# Mutating a minibinder against biotin carboxyl carrier protein

The target is the biotin carboxyl carrier protein of acetyl-CoA carboxylase from Myxococcia.

Target sequence: MVVRAPTSGRLYRKPGPDRPPFVEVGSVVEPGATLCLLEVMKTFHRVAYGGDGLPARARVVAFLVDDEADVDAGDPIVQVEPA

Starting binder: SSEEDAEFEFKVSRLRELMDEAKANGGSEEDLEDIAKMARSIIEQHPDRADIVLRIVRRFLNQ

In silico complex, binder last:
Amino acid sequence: MVVRAPTSGRLYRKPGPDRPPFVEVGSVVEPGATLCLLEVMKTFHRVAYGGDGLPARARVVAFLVDDEADVDAGDPIVQVEPA
Amino acid sequence: SSEEDAEFEFKVSRLRELMDEAKANGGSEEDLEDIAKMARSIIEQHPDRADIVLRIVRRFLNQ
């Protein structure tokens, strides 16, 4: 099961270079949990866990993109499994 | 919250990077529009800290 990028942009997994990521592998997430930030045309979009086809409670299995990577809309960004 | 504080600080650091780039490039109209767009986005998402963002922008424009 994958969470996909809602828009194209630059993806930030961390709120800063010396800060822990918003979520880590093994984190349990529920709808509304911040997974990452996207910078889109100089605006910020918070990417929250949730949506159709995703479990109500999930465990993060893997990050599928590197911090500061450019992504396209629909790209897989986080792999999850039912928790 | 500590997470909201970290997000705000990160967004301000990105805004300052745009300002530094604009200074290096001579302050083109496109650069100034990008700065204004990012500042508005930060204010919309952190309305309780709008005064901080506006002060940063005002200081930049007075240089």
């Amino acid at each position: 099961m994958v969470v996909r990028a809602p828009t194209s942009g630059r993806l930030y997994r961390k709120p800063g270079p010396d800060r822990p990521p918003f979520v880590e592998v093994g984190s349990v997430v529920e709808p509304g949990a911040t997974l990452c930030l996207l910078e889109v045309m100089k605006t910020f979009h918070r990417v929250a866990y949730g949506g159709d086809g995703l479990p109500a409670r999930a465990r993060v299995v893997a990050f599928l993109v590197d911090d500061e990577a450019d992504v396209d809309a629909g790209d897989p960004i986080v792999q999850v499994e039912p928790a | 919250s500590s997470e909201e504080d970290a997000e705000f600080e990160f967004k301000v650091s990105r805004l300052r990077e745009l300002m530094d780039e604009a200074k290096a490039n001579g302050g083109s109209e496109e650069d100034l529009e990008d700065i204004a767009k990012m500042a508005r986005s930060i204010i919309e998402q952190h309305p309780d800290r709008a005064d901080i963002v506006l002060r940063i922008v005002r200081r930049f424009l007075n240089q």

All structures and changes in binding described here are computed predictions, not laboratory measurements.

## Design 1: F10Q, K11V

With the starting binder as the template, what do these helix 1 mutations do?

Prediction: The design comes out far behind, with no reliable pose. In the template, F10 rests against target Y12, P15 and L37, and K11 against target F44. Polar glutamine and short valine may both cover this hydrophobic surface poorly.

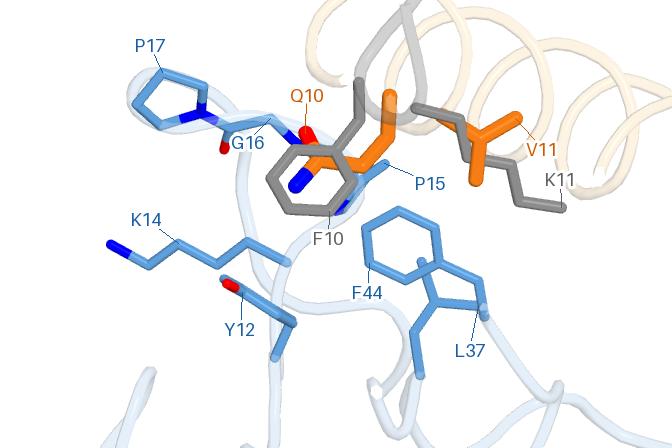
F10Q and K11V near target Y12, P15, L37 and F44, with old side chains gray, new ones orange and target residues blue. These views use one predicted model apiece and draw its polar contacts as dashes; some don't hold up in repeat predictions, and the text doesn't count them.

## Design 2: E7M, E9Q, F10V, L18Q

How does this broader change to helix 1 fare?

Prediction: It falls far behind and cannot be placed with confidence. Valine lacks the broad ring of binder F10, and glutamine cannot replace E9's salt bridge to target R19. The packing of E7 on target F22 and L18 on target K42 may also suffer.

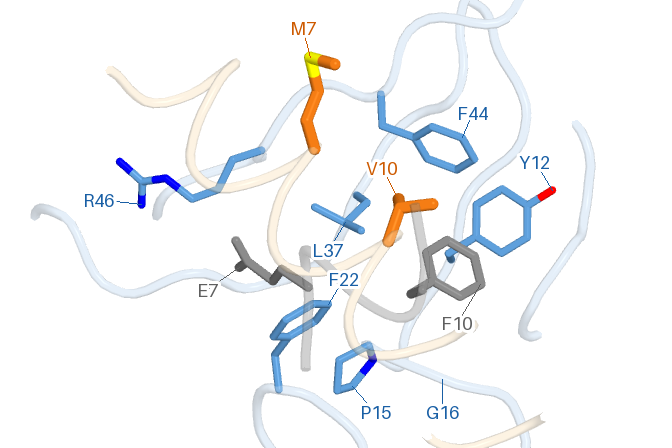
F10V and E7M near target Y12, P15, F22 and L37.

## Design 3: K11E, K37E

What follows from reversing two positive charges?

Prediction: The result is far behind the template, its pose uncertain. Binder K11 lies against target F44, and K37, in helix 2, against target T43. Glutamate offers less hydrocarbon for packing and may be unwelcome on a surface carrying target E39.

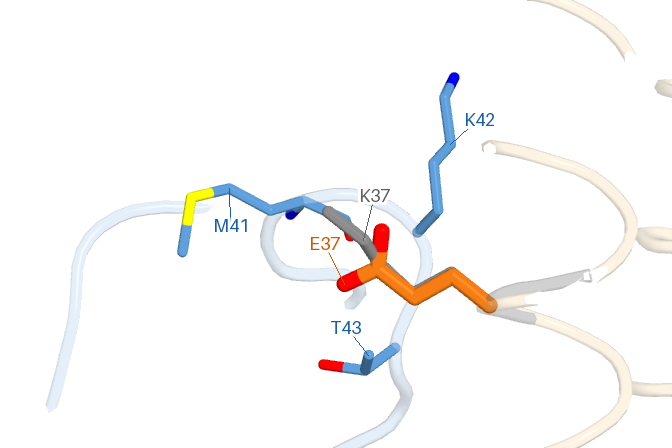
K37E, laid onto the template's pose, beside target M41, K42 and T43.

## Design 4: L18T, M19Q, A39V, Q45N

Where do these mutations in helices 1 and 2 leave the binder?

Prediction: It comes out about level, so the template stays. T18 touches target K42 as leucine does, and binder positions 19 and 39 have no stable target contact. The shorter N45 loses Q45's hydrogen bond and most of its packing with target F44, apparently at little cost.

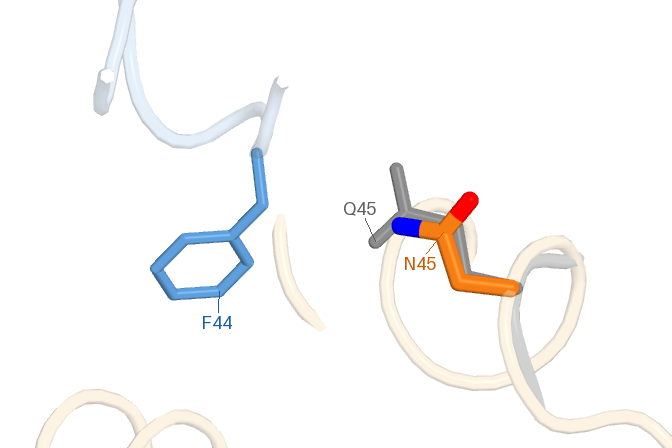
Q45N beside target F44.

## Design 5: K11M, L18V

What happens with methionine and valine in helix 1?

Prediction: This design comes out ahead and becomes the template. Where K11 touches only target F44, M11 also reaches target L37, and an uncharged chain plausibly suits that hydrophobic pair. V18 keeps the contact with target K42. Elsewhere, Q45 trades packing on target F44 for a hydrogen bond to target R46, and E7 leaves target F22. Neither mutation is tested alone.

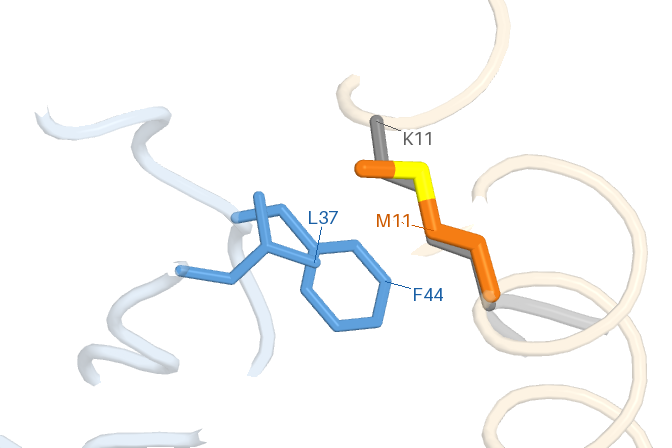
K11M beside target L37 and F44.

## Design 6: E33A, E44R, Q45L

How does the binder respond to these helix 2 mutations?

Prediction: It moves far ahead, and all three mutations enter the template. Unlike E44, binder R44 hydrogen bonds to the backbone of target F44. Where Q45 offers a hydrogen bond to target R46, L45 packs against target F44 and R46 and has a backbone hydrogen bond to the latter.

Binder E3 also gains contact with target F22, and S41 with target F44, while position 33 stays off the interface. Fuller coverage of the target strand around F44 probably explains the gain, though the mutations share the credit.

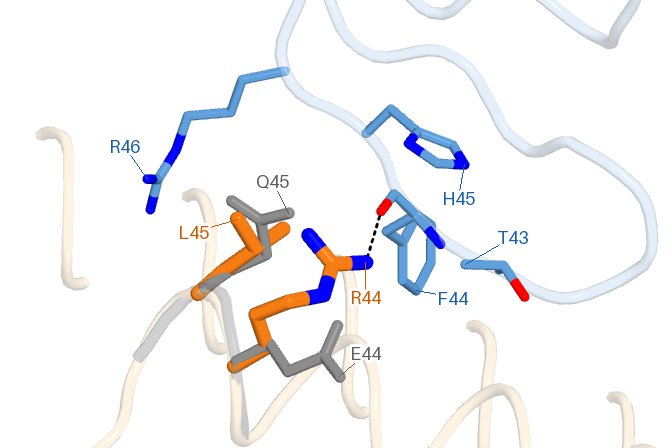
Q45L and E44R along target T43, F44, H45 and R46.

## Design 7: D31S, A36G, K37R

What do two smaller residues and an arginine do in helix 2?

Prediction: The design roughly ties with the template and is not kept. Binder positions 31 and 36 make no lasting target contact. At 37, arginine preserves the charge and, like lysine, only grazes target M41, K42 and T43.

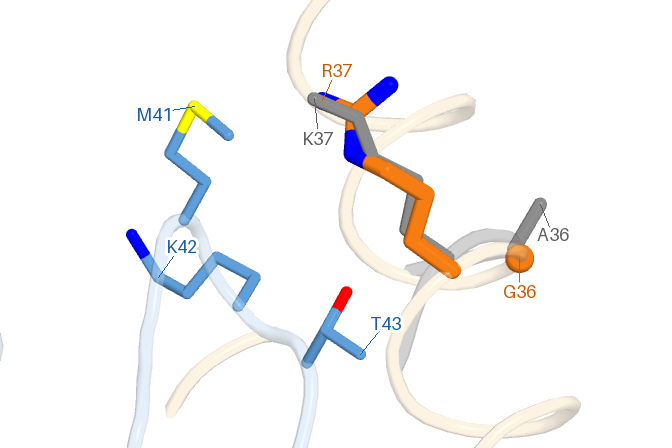
K37R and A36G with target M41, K42 and T43.

## Design 8: E3A, E21D, R44E

What if binder position 44 returns to glutamate while two helix 1 residues shorten?

Prediction: The design comes out behind. E44 loses arginine's hydrogen bond to the target F44 backbone, and A3 gives up target F22, merely brushing target P15 and R19. Either loss could matter, whereas binder position 21 has no steady contact to lose.

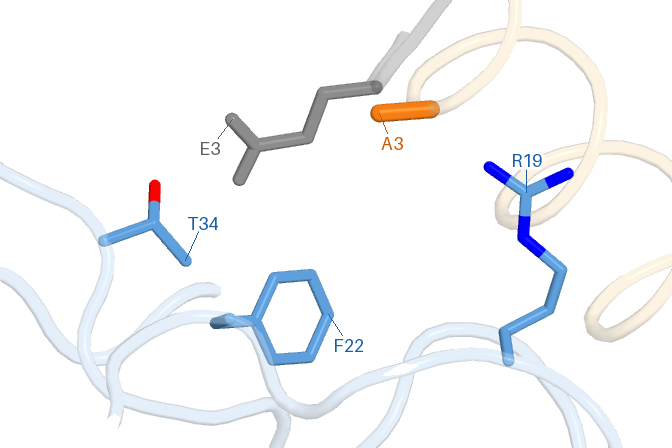
E3A with target R19, F22 and T34.

## Design 9: F10W, D34E, S41R

How do three larger side chains fare?

Prediction: They put the design far behind, without a dependable pose. In the template, F10 fits against target Y12, P15, G16 and L37, D34 touches target K42, and S41 hydrogen bonds to the target F44 backbone. Tryptophan or arginine may be too bulky for these close fits.

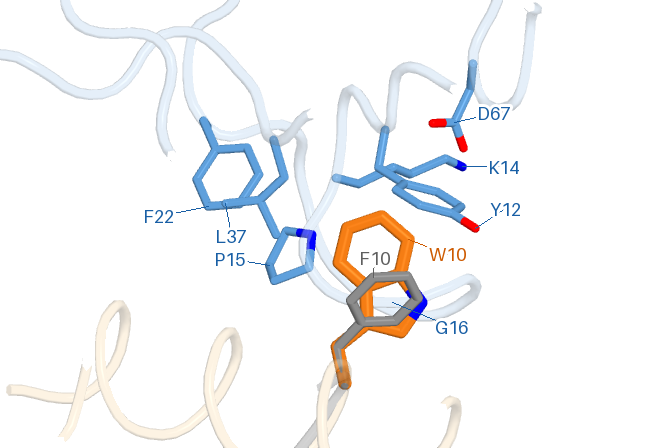
F10W, laid onto the template's pose, among target Y12, P15, G16 and L37.

## Design 10: E9D, F10N, I42F, R44D

What if helix 1 loses a phenylalanine and helix 2 gains one, alongside two new aspartates?

Prediction: This design trails far behind, and its placement is unresolved. It removes the ring of binder F10 and the arginine that bonds to the target backbone. Phenylalanine may also crowd the spot where I42 meets target F44. Binder E9 has no stable contact in this template.

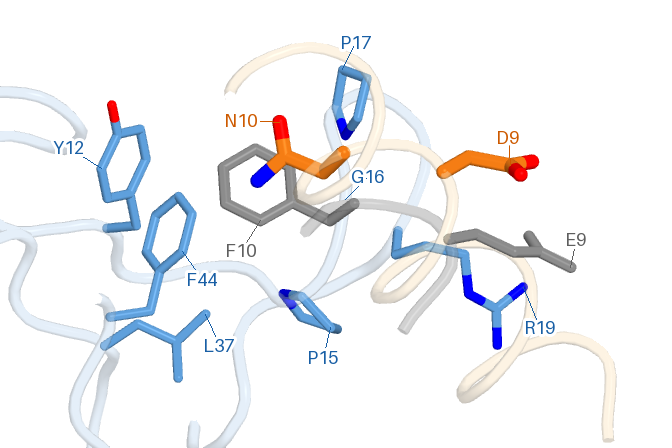
F10N and E9D near target Y12, P15, R19 and L37.

## Design 11: E9Q, F10L, S41K

How does leucine at binder position 10 do, together with glutamine and lysine?

Prediction: The combination lands far behind, with no trustworthy pose. Leucine is hydrophobic but lacks F10's flat face, and lysine may not fit where S41 nestles against target T43 and F44. Their effects cannot be separated.

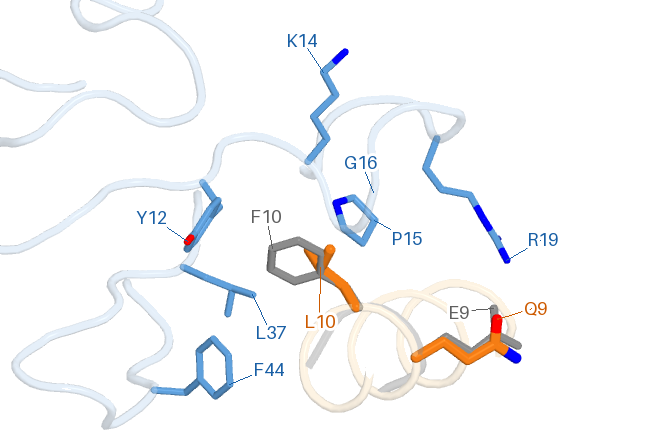
F10L and E9Q, laid onto the template's pose, near target Y12, P15, R19 and L37.

## Design 12: A6T, M38L, L45V

What comes of these chemically modest mutations?

Prediction: They leave the design far behind. L38 still touches target K42 and F44, but loses methionine's contact with target E39 and the backbone hydrogen bond with target K42. V45 loses target F44 and scarcely reaches target R46. The shorter reach in helix 2 seems to outweigh T6's new hydrogen bond to target R19.

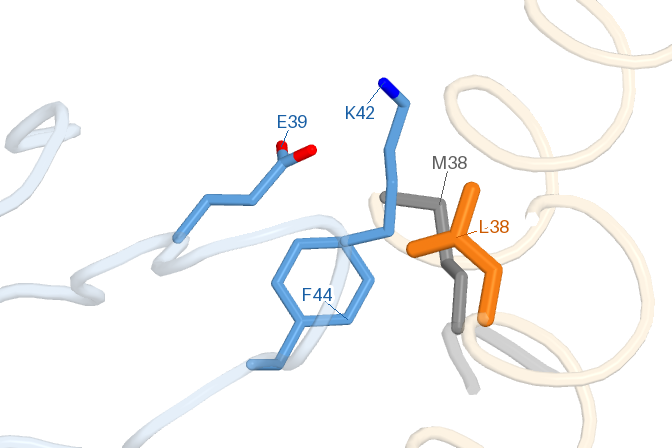
M38L beside target E39, K42 and F44.

## Design 13: M11K, V18T, R44E

What happens when two starting residues return and binder position 18 takes threonine?

Prediction: The binder drops far behind the template. K11 keeps methionine's contacts with target L37 and F44 but brings a positive charge near target R46, which probably repels it. T18 hardly meets target K42, and E44 again lacks the bond to the target backbone.

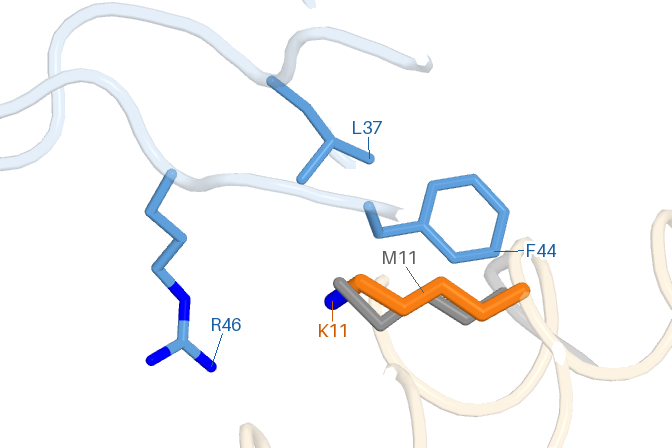
M11K beside target L37, F44 and R46.

## Design 14: R14N, S41Y

What follows from shortening a helix 1 residue and enlarging one in helix 2?

Prediction: The design finishes far behind, and no clear pose emerges. Binder R14 forms a salt bridge with target E39 and leans on target F44, but asparagine has neither its charge nor its length. Tyrosine may also crowd the target strand that S41 approaches closely.

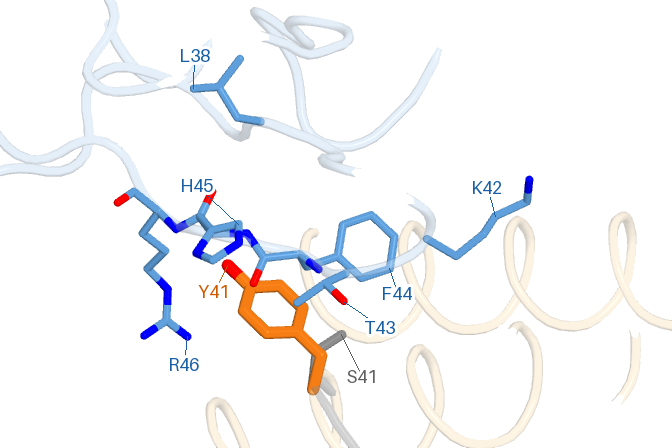
S41Y, laid onto the template's pose, by target T43, F44 and H45.

## Design 15: E3K, M38A

How does a charge reversal near the binder's N terminus combine with alanine in helix 2?

Prediction: The pair comes out far behind. A38 retains only a faint touch on target K42 from methionine's contacts, and V18 loses that lysine too. K3 swaps packing on target F22 for hydrogen bonds to the backbone of target P21 and F22, and binder E21 gains a salt bridge with target K42. These polar contacts apparently cannot replace the lost packing.

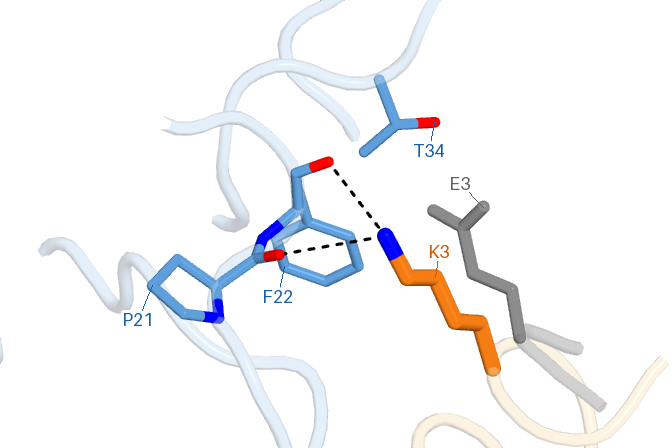
E3K beside target P21, F22 and T34.

## Design 16: F10N, D34P, I42M, L45M

Where do an asparagine, a proline and two methionines put the design?

Prediction: It sits far behind, lacking a credible pose. Losing binder F10's ring is a likely cause, and proline may distort helix 2 near target K42. The methionines also replace two residues that cover target F44.

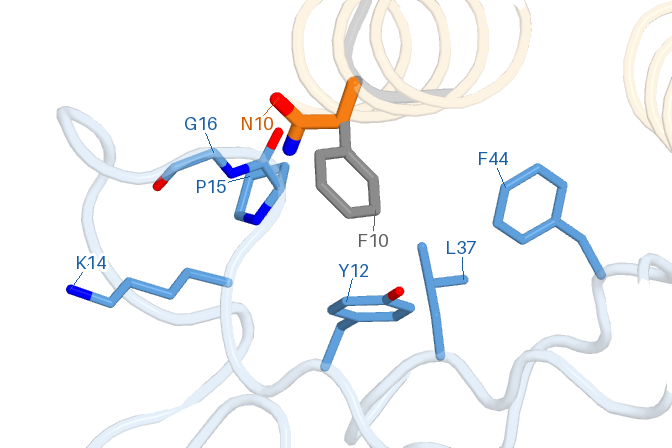
F10N, laid onto the template's pose, among target Y12, P15, G16 and L37.

## Design 17: K37E, L45D

What do two more acidic residues in helix 2 do?

Prediction: They send the design far behind, with its position on the target in doubt. Binder K37 has little contact to lose, so suspicion falls on aspartate, a poor substitute for L45 against target F44 and R46. However, K37E also appears in design 3 and may contribute.

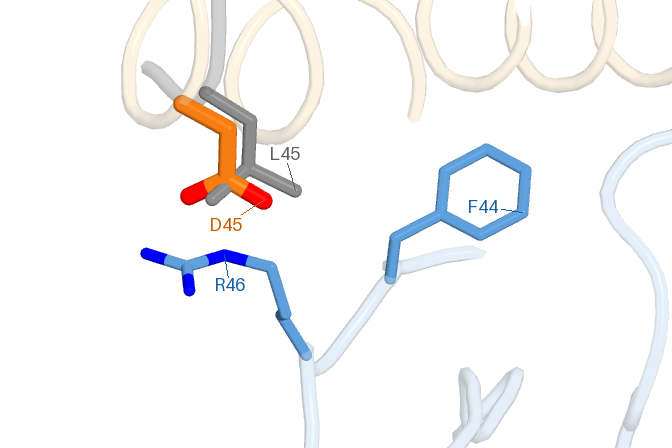
L45D beside target F44 and R46.

## Design 18: E3L, R14L, D34S, L45V

What if three charges are removed and a leucine is shortened?

Prediction: The outcome is far behind the template. L14 packs against target Y12 and F44 but forfeits the salt bridge with target E39. S34 only skims target K42, as V45 does target F44 and R46, and position 3 shifts from target F22 to P15. Several losses probably add up.

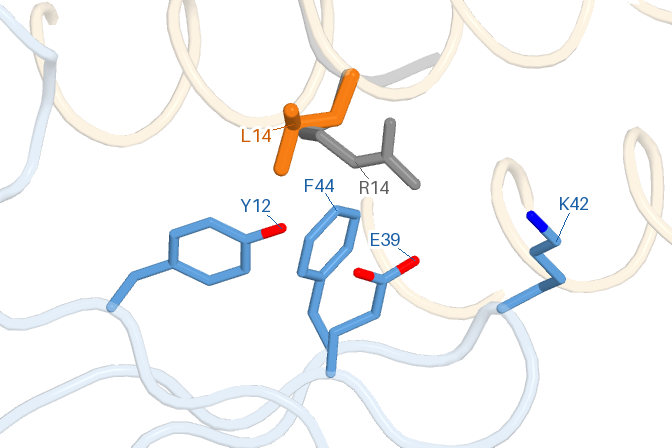
R14L among target Y12, E39, K42 and F44.

## Design 19: E9K, D31S, A36G, A50K

How do mutations spread over all three helices fare?

Prediction: The design comes out ahead and becomes the template. None of these positions steadily contacts the target before or after, so direct contacts do not explain the gain, although binder D34 acquires a salt bridge with target K42. D31S and A36G also appear in the level design 7, which hints at a role for the lysines without proving it.

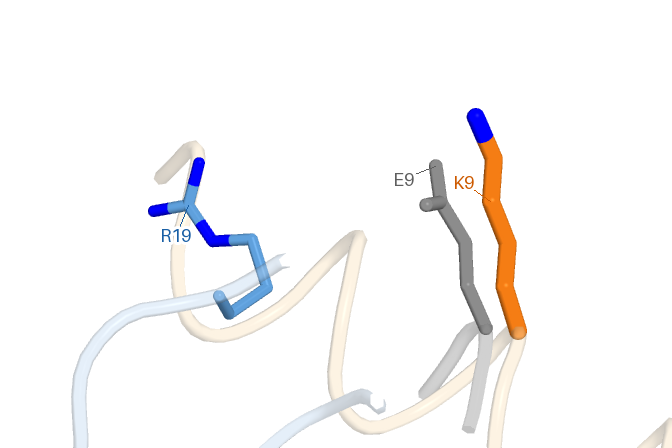
E9K with target R19.

## What this target wants from a binder

Design 19 is the best overall and comes out far ahead of the start in the prediction, with a confidently modelled interface. It carries E9K, K11M, L18V, D31S, E33A, A36G, E44R, Q45L and A50K.

Final binder: SSEEDAEFKFMVSRLREVMDEAKANGGSEESLADIGKMARSIIRLHPDRKDIVLRIVRRFLNQ

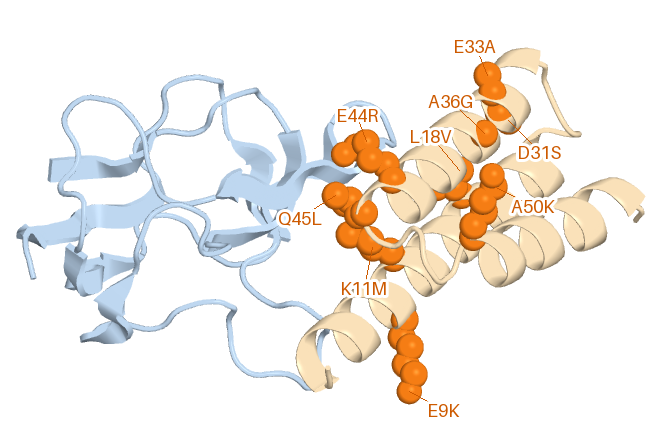
The final complex, with the target pale blue, the binder pale orange and side chains that differ from the start as orange spheres.

Because mutations always come in groups, preferences at single positions are inferences. In helix 1, the predictions favor phenylalanine at 10 against target Y12, G16 and L37, uncharged methionine at 11 against target L37 and F44, and arginine at 14 paired with target E39.

In helix 2, they favor surrounding target F44 with hydrophobic M38, I42 and L45, while a small serine at 41 and a long arginine at 44 hydrogen bond to its backbone. Binder V18, D34 and M38 flank target K42.

The predictions argue against replacing binder F10 or R14, enlarging S41, shortening M38 or L45, or placing acidic residues at binder positions 11, 37, 44 or 45. They favor preserving this central packing over adding hydrogen bonds at the edge.